# Side-chain changes in a nanobody designed against the RecR Toprim domain

The target was the Toprim domain of recombination protein RecR from Cutibacterium acnes: SMICVVEESKDVIAVERTRQFRGLYHVLGGAISPLDGKGPADLHIRELCQRLADETVTEVILATNPNLEGEATATYLSRLIAPMGVTVSRLASGLP

The starting binder was a 119-residue nanobody: EVQLVESGGGVVQPGGSLRLSCAASGSFSSIFVMYWYRQAAGIERELIATILDDGSTIYVDSVKGRFTISRDNSENTMYLQMNSLRAEDTGLYYCAADINRGGELTDYWGQGTLVTVSS

In silico complex, binder last:
């Protein structure tokens, strides 16, 4: 199965509208933001790692926002979970 | 400041076992994630195991089932139990951690402990 990782609950709707993804979602509750004092420990990353360990997941799609904070979050997550043998990819934002 | 110190490396025969330790000391609030990396001669350092502060673990396929990572949050110490060791497990083993100091999360690295698997 596949999990699509988003920052906020509202982002699930945005991804659904693209019709590019069918699978499970994981909502982080934000993004890594030094200006807001938010680091990885403040996000639902622990829960993501538990899901990846407990569920049969073959692919994780990182759909954080295309900005500095969203890219930093995606980079951190990719580094953290890649060793699990899952395919990690970034959701393409340029499709019509 | 913050210091990570590995220990427990040594020489062991194929099929043998070793237990590595990594102790964190210094001034910090908490440790979110701890990691073991290894580096064989002439190869880039590779991440092999990860443990989060809730005990969740992640392993690369090459060590899964043979290595067990654990941590003692009260002692700020992480362990790697290595069983069924193979010659290809030979290398320098590094501890790393994502440590929270005053609300800022920064990664720190140890200096490494050598593991040699040979007959």

The site was largely helical. Target residues Y76, L80, P83 and M84 formed a nonpolar surface, with I32, P34 and P40 nearby and positive charges at R46 and R79. Numbering is sequential along each chain and follows no antibody scheme. Every structure and binding call below was predicted, and none was measured.

## Round 1: S30R+V33L+S56Y+D107E

The predicted binding call for S30R+V33L+S56Y+D107E was a loss against the starting design. Binder V33 had rested against target L80, while binder S56 and D107 only grazed the target and S30 made no lasting contact. The variant had no reliable pose, so the cause was unclear. The starting design remained the running best.

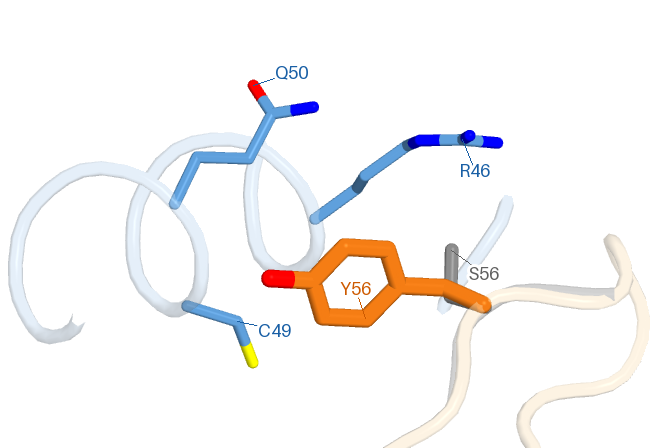
S56Y with target R46, C49 and Q50, the old binder overlaid on the new pose (old side chain gray, new orange, target residues blue). These views use one predicted model apiece and draw its polar contacts as dashes; the text follows the consensus of the predictions, so the two can differ.

## Round 2: V33L+L52D+S56Y+D98I

Given V33L+L52D+S56Y+D98I, the expected binding was greatly improved. Binder L33 reached target Y76 and R79 as well as L80. Binder D52 traded packing against target R46 and C49 for a salt bridge to R46, while binder Y56 took over that packing. At binder position 98, a hydrogen bond to target Y76 and a salt bridge to R79 gave way to packing against both and T75.

The pose shifted, moving binder F32 away from target A41, I45 and R46 and onto I32 and P34. Broader nonpolar contact plausibly helped, although no single change could be credited. All four were carried forward.

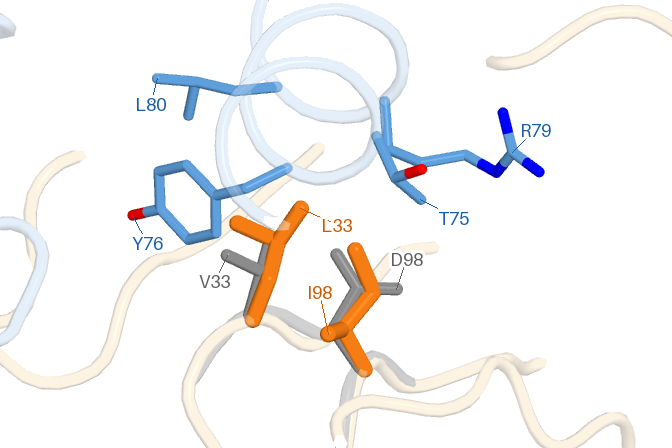
D98I and V33L with target T75, Y76, R79 and L80, the old binder overlaid on the new pose.

## Round 3: I98H

With I98H applied, predicted binding went down sharply. Binder I98 had lain against target T75, Y76 and R79, and the variant could not be placed with confidence. A flat, polar imidazole probably suited this patch less well than a compact aliphatic group. Isoleucine was kept.

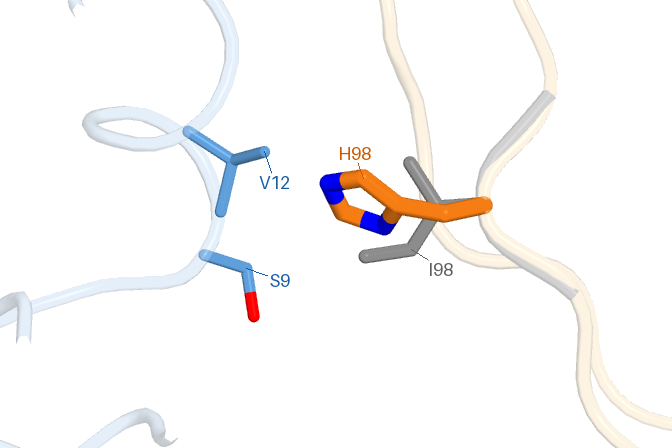
I98H with target S9 and V12, overlaid on the new pose.

## Round 4: F32W+D52L+Y56T+I58L

The computed call for F32W+D52L+Y56T+I58L was a large loss. The set enlarged the ring facing target P34 and P40, removed an acid paired with R46, shortened the side chain covering C49 and reshaped the one against M84. Without a dependable pose these effects could not be separated, and none of the changes was retained.

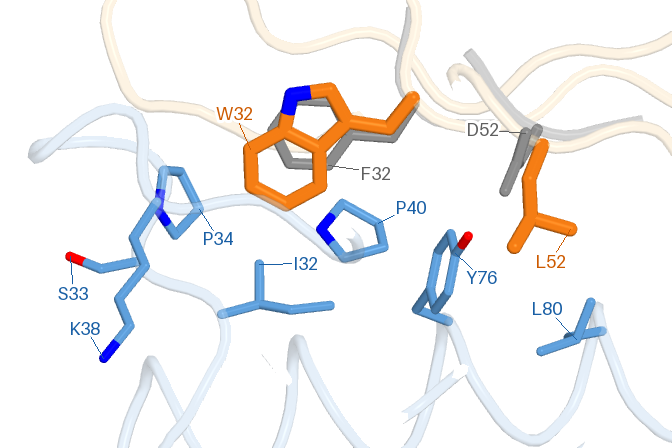
F32W and D52L with target I32, P34, P40, Y76 and L80.

## Round 5: Y35E

Given Y35E, the expected binding was diminished. Binder Y35 had packed against target R79 and hydrogen-bonded to it. Glutamate kept contact and formed a salt bridge, but binder L47 lost target R79, binder I98 lost target T75, and binder D52 lost its bridge to target R46. The ring may have supported the wider interface in a way the ion pair could not, and tyrosine stayed.

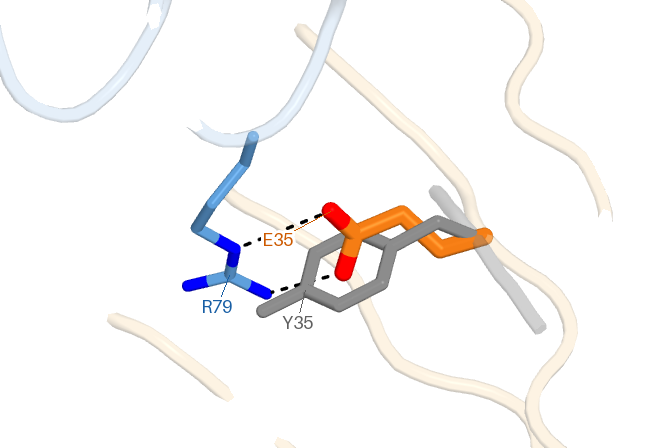
Y35E with target R79.

## Round 6: T50E

When T50E was applied, modelled binding fell steeply. Binder T50 had hydrogen-bonded to the backbone of target L80 and nestled against L80 and P83. No convincing pose remained, perhaps because glutamate was too long and too costly to bury there, and could not donate a hydrogen bond as a hydroxyl can. The change was dropped.

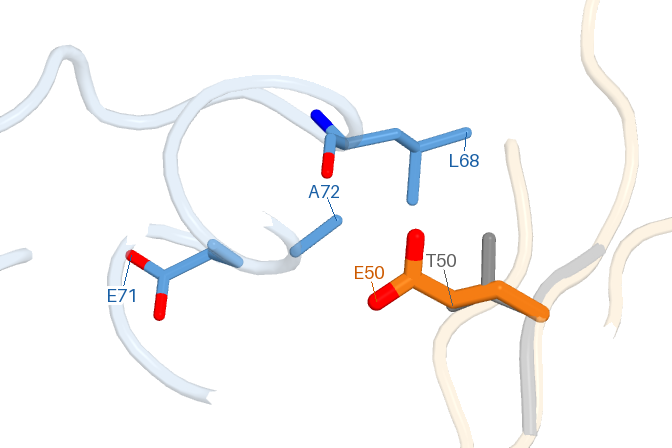
T50E with target L68, E71 and A72, overlaid on the new pose.

## Round 7: Y56E

The predicted call for Y56E was a heavy loss. Binder Y56 had covered target R46 and C49. Although glutamate could in principle pair with the arginine, the variant found no settled pose. With binder D52 already supplying that pairing, a broad ring was probably more useful than another acid. Tyrosine was retained.

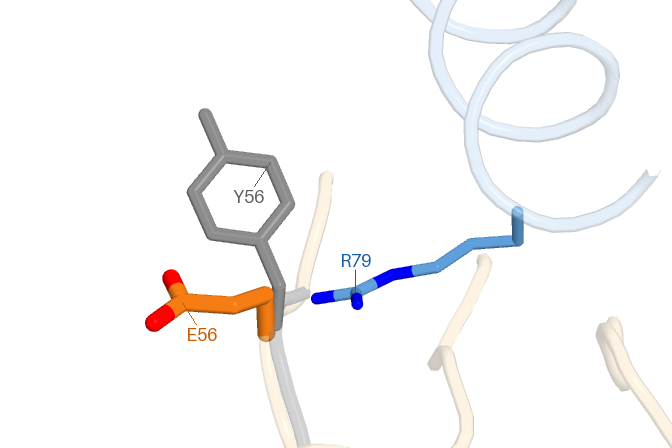
Y56E with target R79, overlaid on the new pose.

## Round 8: T50I+I58D+G102F

Given T50I+I58D+G102F, binding was expected to be much weaker. The binder lost its hydroxyl beside target L80, acquired a charge where it had met L80, P83 and M84, and gained bulk where it had only brushed target L35. Any of these might have unsettled the pose, which became uncertain. The running best stood.

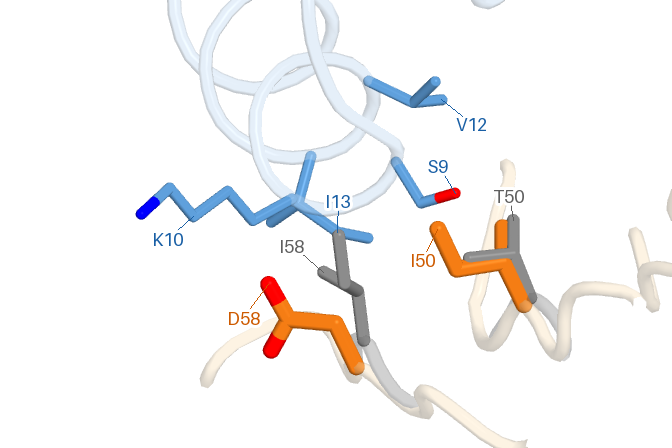
I58D and T50I with target S9, K10, V12 and I13, overlaid on the new pose.

## Round 9: L33V+D52I+D54E

With L33V+D52I+D54E applied, predicted binding dropped markedly. Binder L33 had spanned target Y76, R79 and L80, and binder D52 and D54 had both formed salt bridges with target R46. Shorter reach and disturbed charge pairing were plausible causes, but no trustworthy pose distinguished them. The set was discarded.

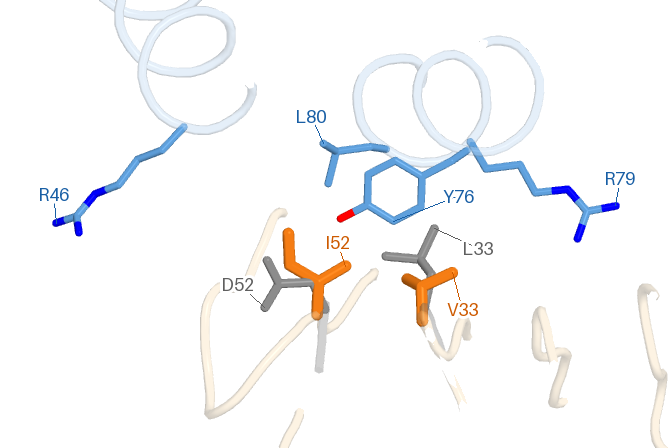
L33V and D52I with target R46, Y76, R79 and L80.

## Round 10: F32Y+Y59R+T106V

The computed call for F32Y+Y59R+T106V was a gain. Binder Y32 kept the phenylalanine's contacts with target I32, P34, P40 and Y76. Binder position 59 still only skimmed target P83, and position 106 still had no stable partner. Elsewhere, binder L105 gained packing against target I32. The contacts did not reveal which change mattered, and all three entered the running best.

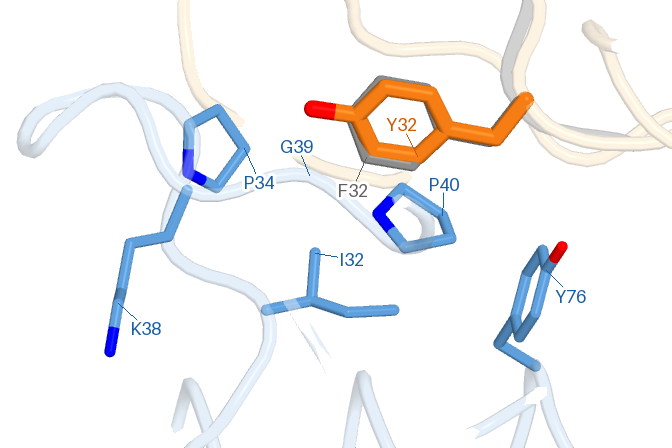
F32Y with target I32, P34, P40 and Y76.

## Round 11: Y32F+L33A+I98D+N100D

Given Y32F+L33A+I98D+N100D, the expected binding was greatly diminished. Binder L33 and I98 had both leaned on target Y76 and R79, while binder Y32 and N100 met target P34. Stripping aliphatic surface from the centre may explain why no clear pose emerged, although no change was isolated. None was kept.

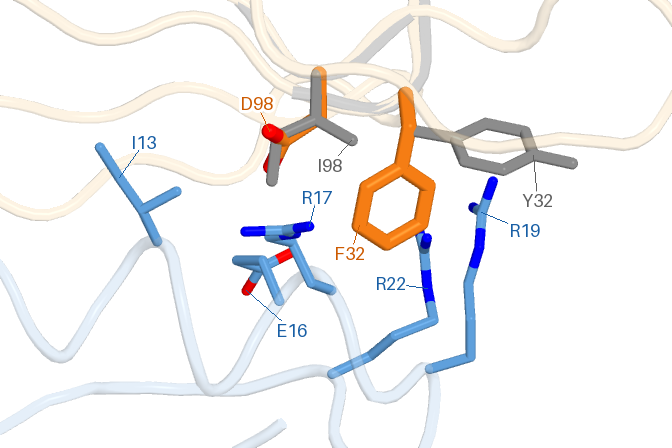
Y32F and I98D with target I13, E16, R17, R19 and R22, overlaid on the new pose.

## Round 12: D107E

When D107E was applied, predicted binding went up slightly. Binder E107 preserved the aspartate's salt bridge to target R79 and also packed against it, while binder Y35 lost its hydrogen bond to that arginine. The extra methylene probably allowed closer contact without sacrificing charge. The change, earlier discarded with the round 1 set, was now carried forward.

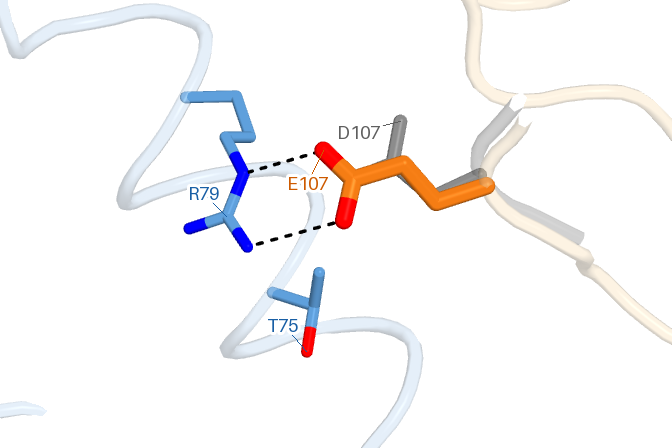
D107E with target T75 and R79.

## Round 13: E107Q

The modelled call for E107Q was a large loss. Glutamine is about the size of glutamate but cannot form its salt bridge with target R79, and the binder no longer docked reliably. This suggested that negative charge was the important property here, and binder E107 stayed.

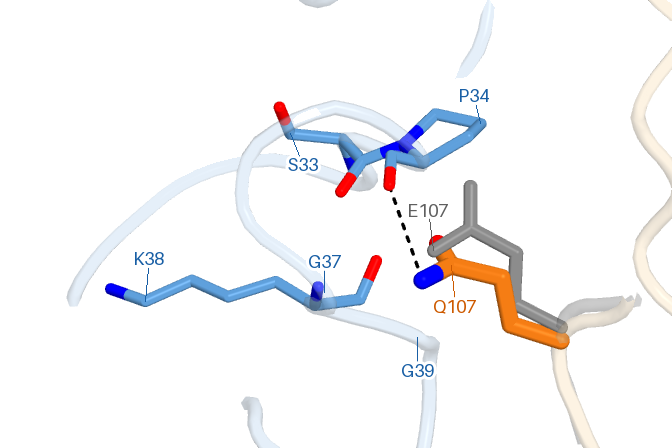
E107Q with target S33, P34, G37, K38 and G39, overlaid on the new pose.

## Round 14: I98W+N100W+G102Y

Given I98W+N100W+G102Y, binding was expected to be far poorer. Binder I98 had fitted against target T75, Y76 and R79, binder N100 against target P34, and binder G102 lay at the edge of target L35. Three large rings may have overcrowded CDR3, though the pose was too uncertain to show it. The running best was unchanged.

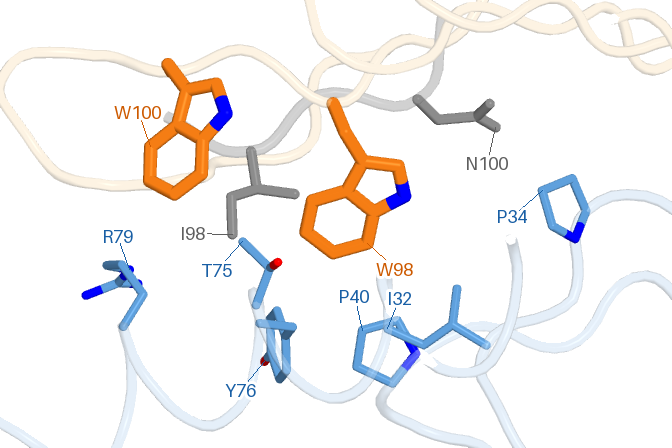
I98W and N100W with target I32, P34, P40, T75, Y76 and R79.

## Round 15: I58E

With I58E applied, computed binding went down sharply. Binder I58 had sat against target L80, P83 and M84, none of which offers a charge to balance a carboxylate. No credible pose remained, as with the aspartate-containing set of round 8, suggesting a need for a nonpolar side chain. Isoleucine was retained.

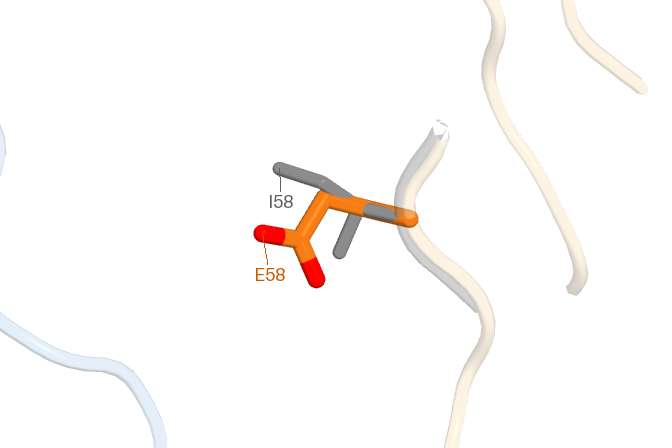
I58E, with the old binder overlaid on the new pose.

## Round 16: D54E+R59Y+G103L+E107L

The predicted call for D54E+R59Y+G103L+E107L was a severe loss. In the running best, binder D54, R59 and G103 made only glancing contact, whereas E107 was paired with target R79. Losing that charge fitted round 13, but with no firm pose the other changes could not be excluded. The set was dropped.

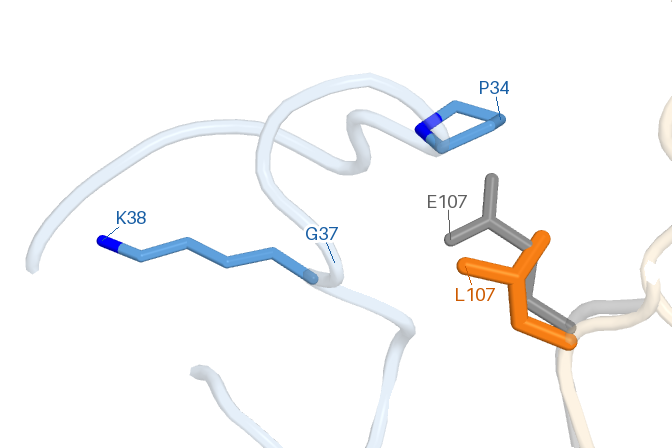
E107L with target P34, G37 and K38, overlaid on the new pose.

## Round 17: N100D

Given N100D, the expected binding was essentially unaltered. Aspartate met target P34 as asparagine had, and binder Y32 added a contact with target G39. Position 100 appeared to accept either similarly shaped side chain regardless of charge. The running best kept asparagine.

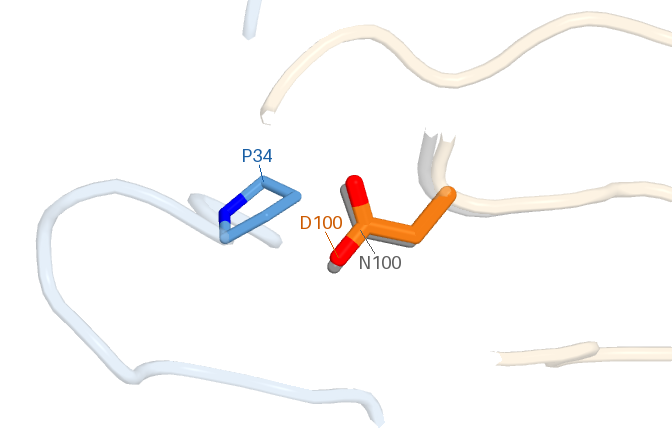
N100D with target P34.

## Round 18: Y32F+L33A+Y56F+I98D

When Y32F+L33A+Y56F+I98D was applied, predicted binding fell steeply. Binder positions 32 and 56 lost only hydroxyls, while positions 33 and 98 lost the aliphatic groups that had covered target Y76 and R79. As in round 11, no clear pose emerged, and lost central packing was a likely but unproven cause. The changes were not adopted.

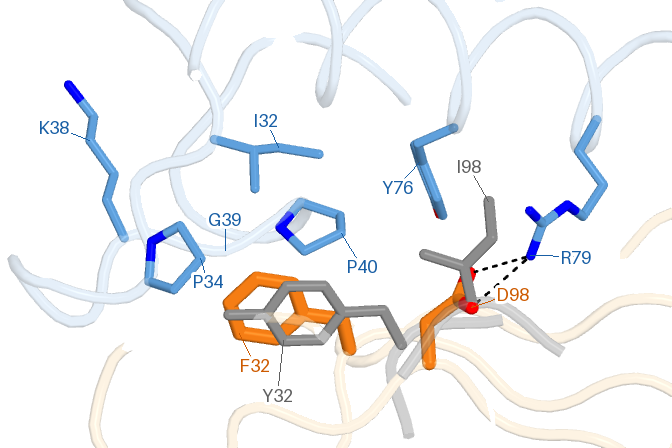
Y32F and I98D with target I32, P34, P40, Y76 and R79.

## The final design

The best design overall came from round 12 and carried F32Y+V33L+L52D+S56Y+Y59R+D98I+T106V+D107E. Its interface was modelled with confidence, and its predicted binding was far better than that of the starting design.

Its sequence was: EVQLVESGGGVVQPGGSLRLSCAASGSFSSIYLMYWYRQAAGIERELIATIDDDGYTIRVDSVKGRFTISRDNSENTMYLQMNSLRAEDTGLYYCAAIINRGGELVEYWGQGTLVTVSS

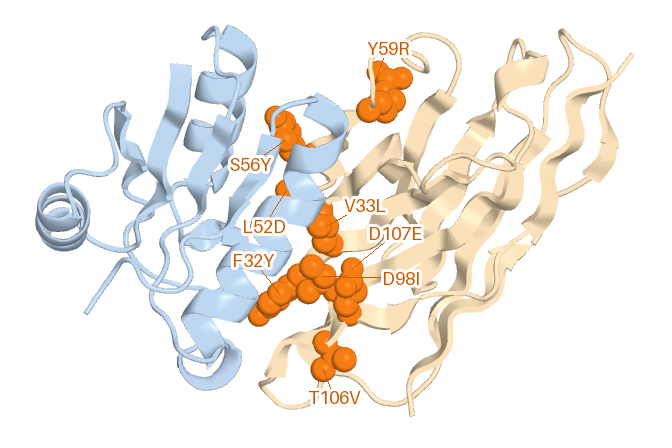
The final complex, with the target pale blue, the binder pale orange and side chains that differ from the start as orange spheres.

## What the predictions favoured

At the centre, the predictions favoured medium-sized aliphatic side chains at binder positions 33 and 98, against target Y76 and R79. Binder I58, supported by framework L47 and V60, covered the nonpolar patch around target P83, and the small hydroxyl-bearing binder T50 reached the backbone of target L80. An aromatic ring at binder position 32, together with binder L105, covered target I32 and P34.

Each of the site's two arginines was best met by an acid and a ring together: binder D52 and Y56 for target R46, and binder E107 and Y35 for target R79. Glutamate held a slight predicted edge over aspartate at position 107.

The predictions disfavoured glutamate at binder positions 35, 50, 56 and 58, histidine at 98, and loss of the charge at 107. Shrinking position 33 and loading CDR3 with large rings also fared poorly, though only in combined changes. Despite the site's positive charges, the favoured binder placed its acids where they could reach an arginine while leaving the surrounding packing intact.